Side-chain requirements of a minibinder against hypoxanthine phosphoribosyltransferase

The target is hypoxanthine phosphoribosyltransferase from Nitrospirota, with the sequence: MERIFGRPIVTQEQMRTRIRELGRQIASDYAGKDLVLVGVLKGAYAFYADLARAIRIPMRVEFIVVTSYGAGKKSSGKVKLVSDLTEPIAGKDVLLVEDIVDSGLTVQYLMKTLSRRKPRSLKVCTLLSKPDRRTVEVDLEYVGFKIPNKFVVGYGLDYRQEYRNLPYLAALDQGDEQEQESA

The starting design, a minibinder of 71 residues, is the first parent sequence: MTNDERFDAAIDVVDEYAEKYGLSKEEADELFIVAFNFLVEKIKSGEVAGMSKEELKELLRKRVEEYLASR

Nothing here is measured in the laboratory: every structure and every effect is a computed prediction.

I43M is predicted to be unfavorable for binding. Ile43, in helix 2 of the binder, has no consistent contact with the target, yet with methionine in its place the binder has no reliable position in the complex. The contacts do not explain the loss, and Ile43 stays.

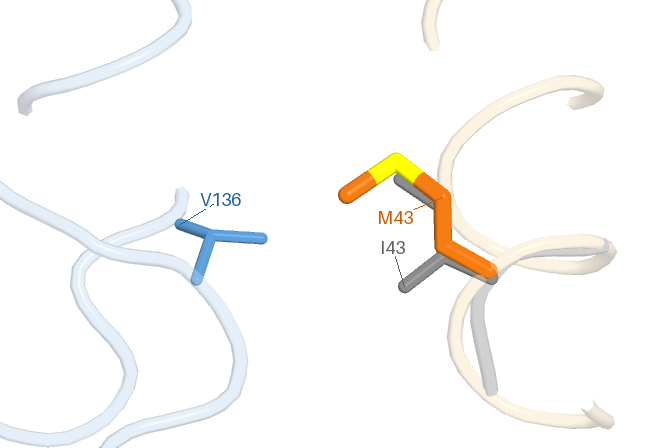
I43M is overlaid on the parent pose near target Val136, with the old side chain gray, the new one orange and target residues blue. In every panel, a dashed line is a polar contact in that particular model; the description keeps to bonds found in a majority of the models.

The predicted affinity of the F36Y+N37W variant comes out far behind that of the parent sequence. In helix 2, Phe36 lies against target Val79, Gln108 and Tyr109, while Asn37 touches target Lys78 and hydrogen bonds to the Val79 backbone. The variant has no well-defined binding mode and is set aside. A buried hydroxyl or an indole too bulky for the target loop could each be responsible.

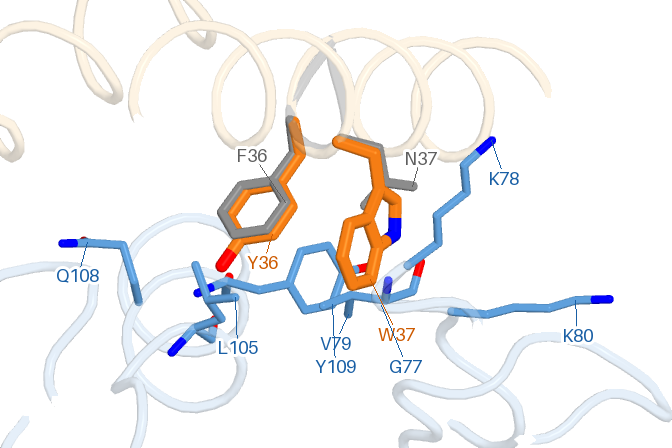
F36Y+N37W is overlaid on the parent pose among target Lys78, Val79, Gln108 and Tyr109.

Relative to the parent sequence, D4N+D15L is expected to make a much poorer binder. Both aspartates lie in helix 1, where Asp4 forms a salt bridge with target Lys112 and Asp15 another with target Arg116. Without them the binder cannot be placed with confidence, which suggests that this basic target helix needs acidic partners, although the two mutations may not contribute equally. Neither is kept.

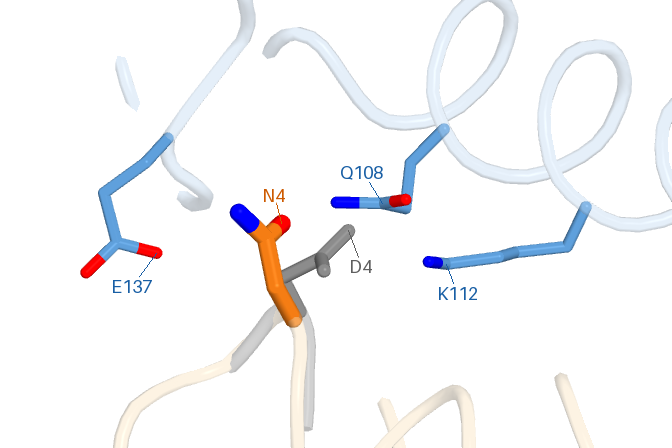
D4N is overlaid on the parent pose beside target Gln108, Lys112 and Glu137.

Applied to the parent sequence, N3R+I33L is computed to be roughly binding-neutral. Asn3 in helix 1 only grazes target Thr135 and Val136, whereas arginine rests against target Glu137. In helix 2, Leu33 meets target Tyr109 as isoleucine does. The new contact and the conservative exchange together bring no evident gain, so the parent stands.

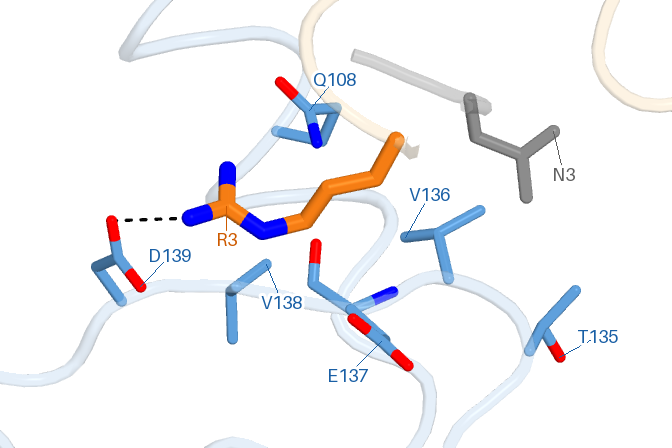
N3R is shown with target Gln108 and the stretch from Thr135 to Asp139.

The binder bearing F32Q+I33L is predicted to engage the target far less tightly than the parent sequence does. Phe32 in helix 2 normally covers target Tyr109 and Lys112, with binder Ile33 also against Tyr109, and the variant yields no dependable complex. Since I33L is tolerated alongside N3R, the likelier cause is the exchange of an aromatic ring for a polar amide. Both mutations are dropped.

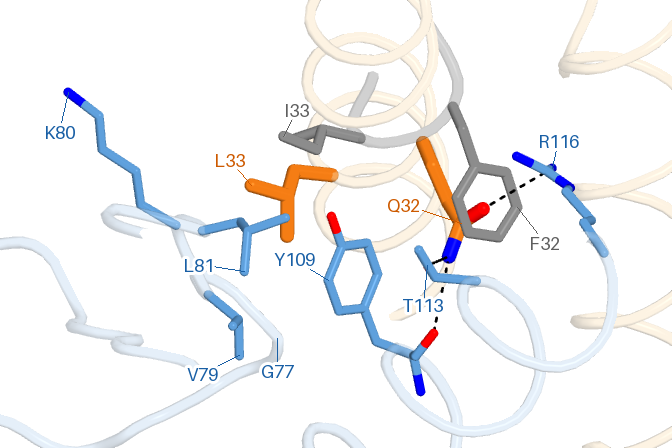
F32Q+I33L is shown with target Lys80, Leu81, Tyr109, Thr113 and Arg116.

The F7S variant shows greatly reduced predicted binding and is discarded. Phe7 in helix 1 spans Gln108 and Lys112 of the target helix and Val136 of a neighboring target loop. With serine, the placement of the binder becomes uncertain, probably because so small a side chain cannot fill the space between them.

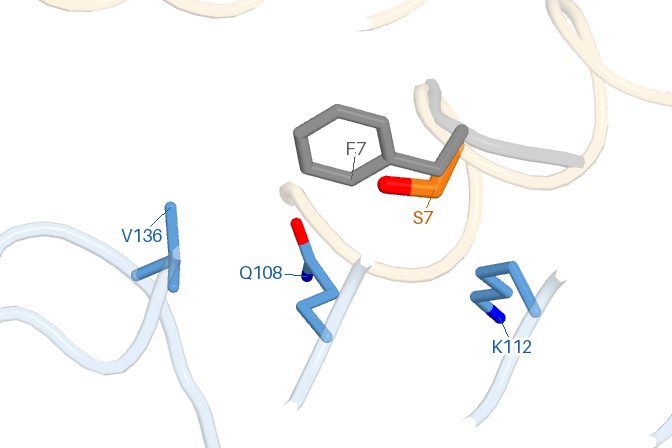
F7S is shown with target Gln108, Lys112 and Val136.

N3S+V14T is predicted to be favorable for binding, and this variant becomes the parent sequence. Where Asn3 merely brushes the target loop, Ser3 sits against target Val136 and Glu137 and hydrogen bonds to the glutamate's side chain and backbone. Further along helix 1, Thr14 makes a marginal contact with target Arg116 that valine lacks. The contacts point to the short serine hydroxyl as the larger contributor, but neither mutation is tested alone.

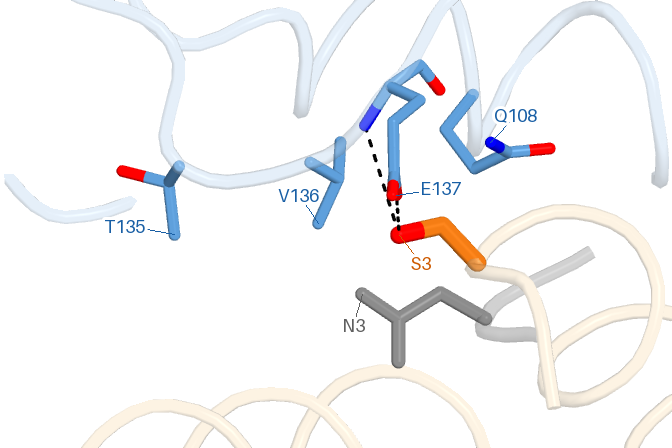
N3S is shown with target Gln108, Thr135, Val136 and Glu137.

Set against the new parent sequence, the computed affinity of D29L+F32Y falls far behind. Asp29 in helix 2 forms salt bridges with target Arg116 and Arg117, despite the like charge of target Asp84 nearby, and binder Phe32 contacts target Tyr109, Lys112 and Thr113. The variant finds no settled orientation and is not kept. Leucine cannot pair with the arginines, and the tyrosine hydroxyl may crowd the target helix; either could account for the result.

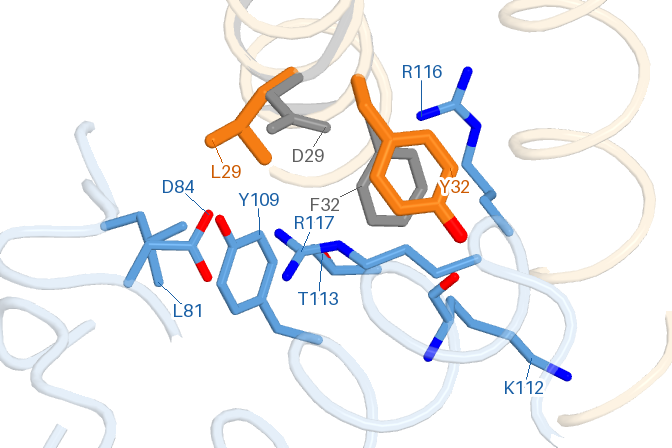
D29L+F32Y is overlaid on the parent pose among target Asp84, Tyr109, Thr113, Arg116 and Arg117.

Relative to the parent sequence, I11V+K25Q is expected to make a better binder, and both mutations are carried forward. Val11 in helix 1 keeps the contacts of isoleucine with target Lys112 and Arg116. Lys25 in helix 2 has no persistent partner, while Gln25 lightly touches target Asp84 and Arg117. Removing a positive charge near the target's arginines may ease repulsion, though a better fit of the smaller valine is also possible.

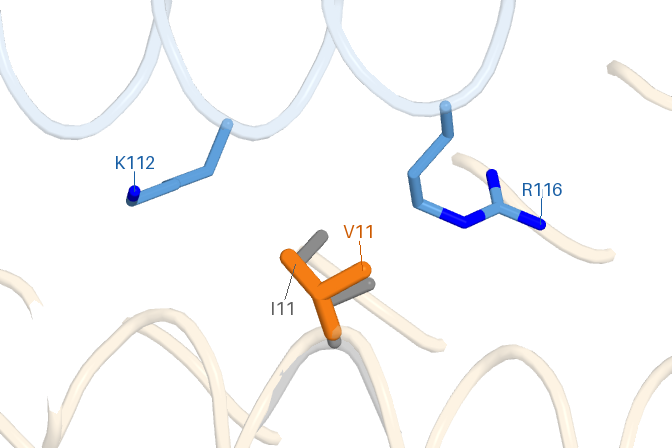
I11V is shown with target Lys112 and Arg116.

Applied to the parent sequence, I33S strongly favors predicted binding and is adopted. Ile33 offers target Tyr109 only a nonpolar surface, whereas Ser33 hydrogen bonds to it and also contacts target Lys80. One turn along helix 2, binder Phe36 gains a contact with target Leu105. The smaller, polar side chain plausibly satisfies the tyrosine hydroxyl while letting the helix settle closer.

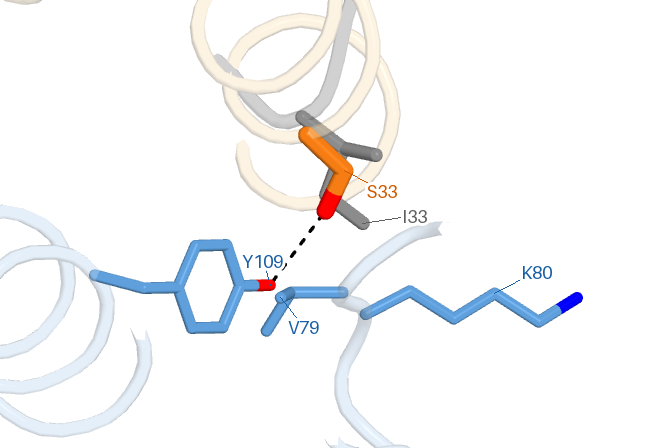
I33S is shown with target Val79, Lys80 and Tyr109.

The binder bearing N37M+K44W is modelled as engaging the target far less tightly than the parent sequence does. Met37 spreads over target Tyr69, Gly77, Lys78 and Val79 but loses the asparagine's hydrogen bond to the Val79 backbone. Later in helix 2, Trp44 meets target Tyr69 and Leu105, whereas lysine meets Thr135. Binder Phe36 also loses contact with target Val79. The added nonpolar surface apparently cannot replace a specific hold on this loop, and the pair is rejected.

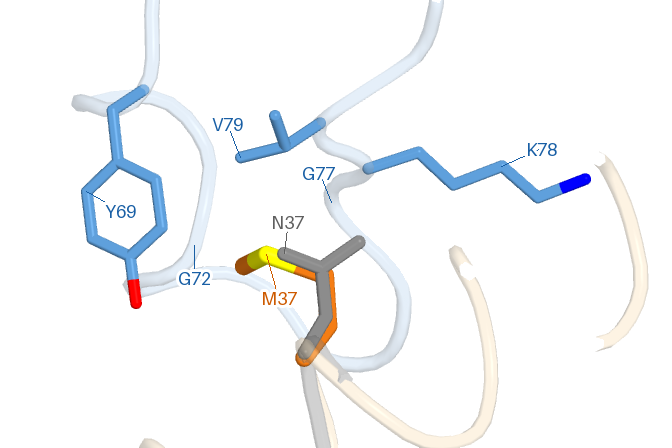
N37M is shown with target Tyr69, Gly77, Lys78 and Val79.

The D4I variant shows essentially unchanged predicted binding, and the parent keeps Asp4. Isoleucine gives up the salt bridge to target Lys112 and leans on target Glu137 instead. That bridge seems dispensable, perhaps because binder Asp8 also pairs with Lys112. By inference, the earlier loss with D4N+D15L owes more to position 15.

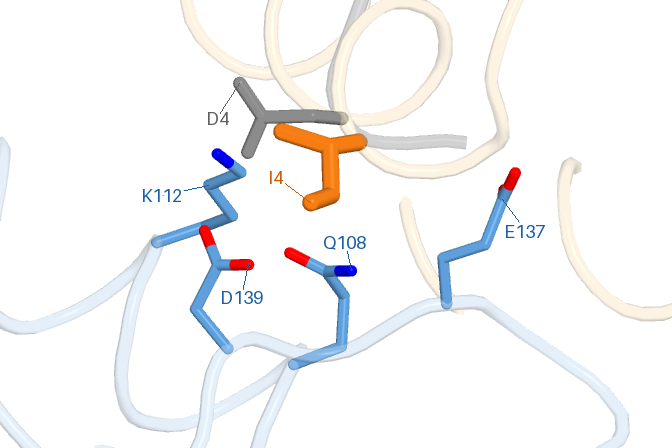
D4I is shown with target Gln108, Lys112, Glu137 and Asp139.

D8P+D15I is predicted to be highly unfavorable for binding. It removes the salt bridges from binder Asp8 to target Lys112 and from binder Asp15 to target Arg116, and no convincing complex remains. Proline may also distort helix 1, so the effects of charge and backbone shape cannot be separated. Both aspartates are retained.

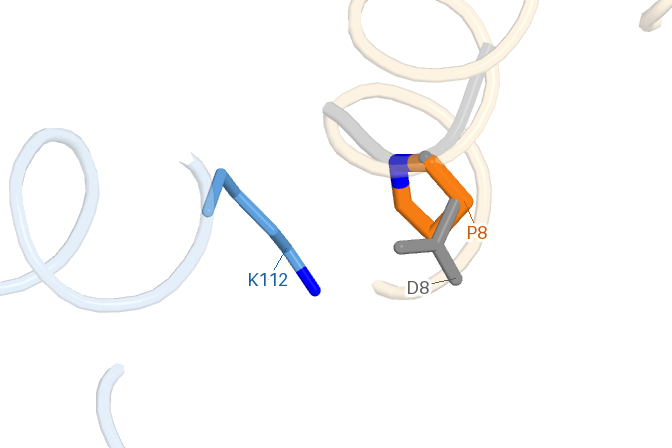
D8P is overlaid on the parent pose beside target Lys112.

The expected affinity of F7R+N37R comes out far behind that of the parent sequence. The variant replaces both the ring that lies on target Gln108, Lys112 and Val136 and the amide that holds the target Val79 backbone, and its binding mode is unresolved. Each arginine would bring a long, cationic side chain near a target lysine, Lys112 or Lys78, so both size and charge may count against it. Neither is adopted.

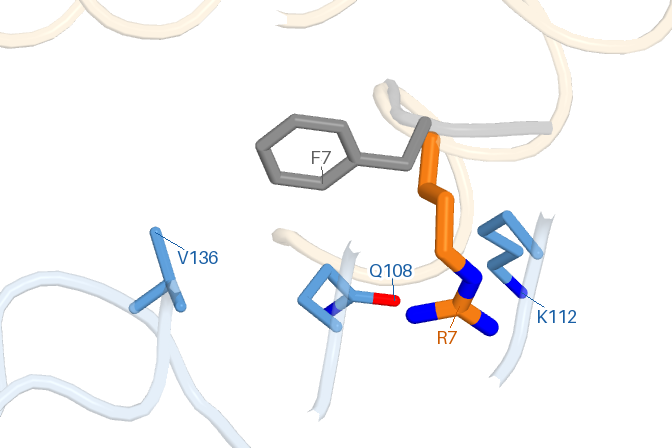
F7R is overlaid on the parent pose beside target Gln108, Lys112 and Val136.

Relative to the parent sequence, N37Q is predicted to make a much poorer binder, so Asn37 remains. Glutamine touches target Gly77 and Lys78 but lacks the hydrogen bond to the Val79 backbone, and binder Phe36 again parts from Val79. Because the mutation keeps the amide and adds only a methylene group, it suggests that side-chain length is critical here.

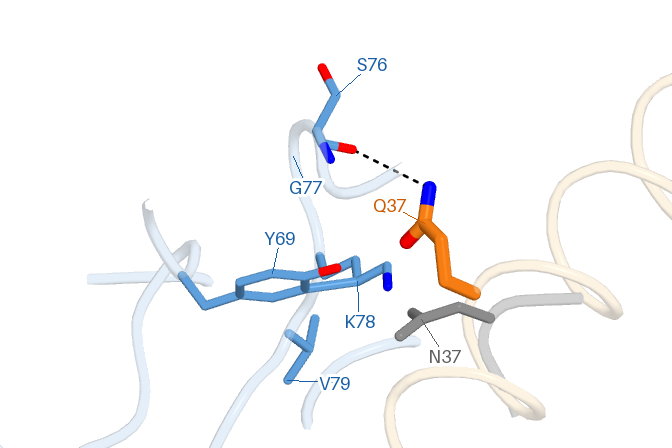
N37Q is shown with target Tyr69, Ser76, Gly77, Lys78 and Val79.

Applied to the parent sequence, F7P+S33W strongly disfavors computed binding and is not carried forward. The binder loses the Phe7 ring that meets target Gln108, Lys112 and Val136, along with the Ser33 hydroxyl that bonds to target Tyr109, and it can no longer be positioned reliably. Proline may disturb helix 1, and tryptophan may be too large for the space beside target Lys80 and Tyr109.

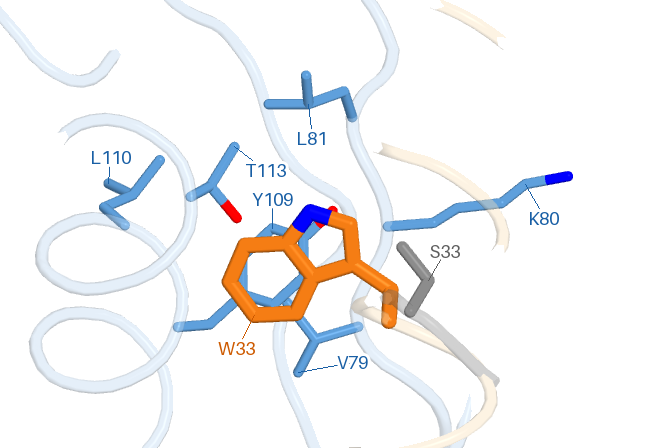
S33W is overlaid on the parent pose among target Val79, Lys80, Leu81 and Tyr109.

The best design overall carries N3S+I11V+V14T+K25Q+I33S. It has a confidently modelled interface and is predicted to bind far better than the starting design. Its sequence is: MTSDERFDAAVDVTDEYAEKYGLSQEEADELFSVAFNFLVEKIKSGEVAGMSKEELKELLRKRVEEYLASR

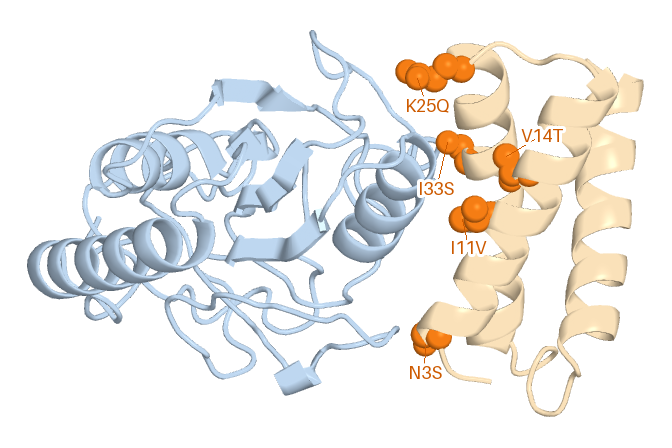
The whole final complex is shown with the target pale blue, the binder pale orange and the side chains that differ from the start as orange spheres.

The predictions favor a binder with an aromatic core flanked by acidic residues. Binder Phe7, Phe32 and Phe36 cover the target helix from Leu105 to Thr113 and reach the loop residues Val79 and Val136, with binder Val11 and Val40 adding nonpolar contact. Of the three rings, only Phe7 is tested alone. Binder Asp8, Asp15 and Asp29 pair with target Lys112, Arg116 and Arg117, and every variant lacking one fares much worse, although always with a second mutation. Binder Asp4 appears replaceable.

Beside the target loops, the predictions favor short polar side chains on the binder: serine at position 33 for the hydrogen bond to target Tyr109, and asparagine at 37 for the target Val79 backbone. Serine at 3 and glutamine at 25 have less direct support, as each arrives with another mutation, and in the final complex Ser3 retains its contact with target Val136 but not its bonds to Glu137. The changes to avoid, on the same predicted evidence, are longer side chains at 37, methionine at 43, polar replacements for the phenylalanines, loss of the salt bridges to the target arginines and, probably, proline within helix 1.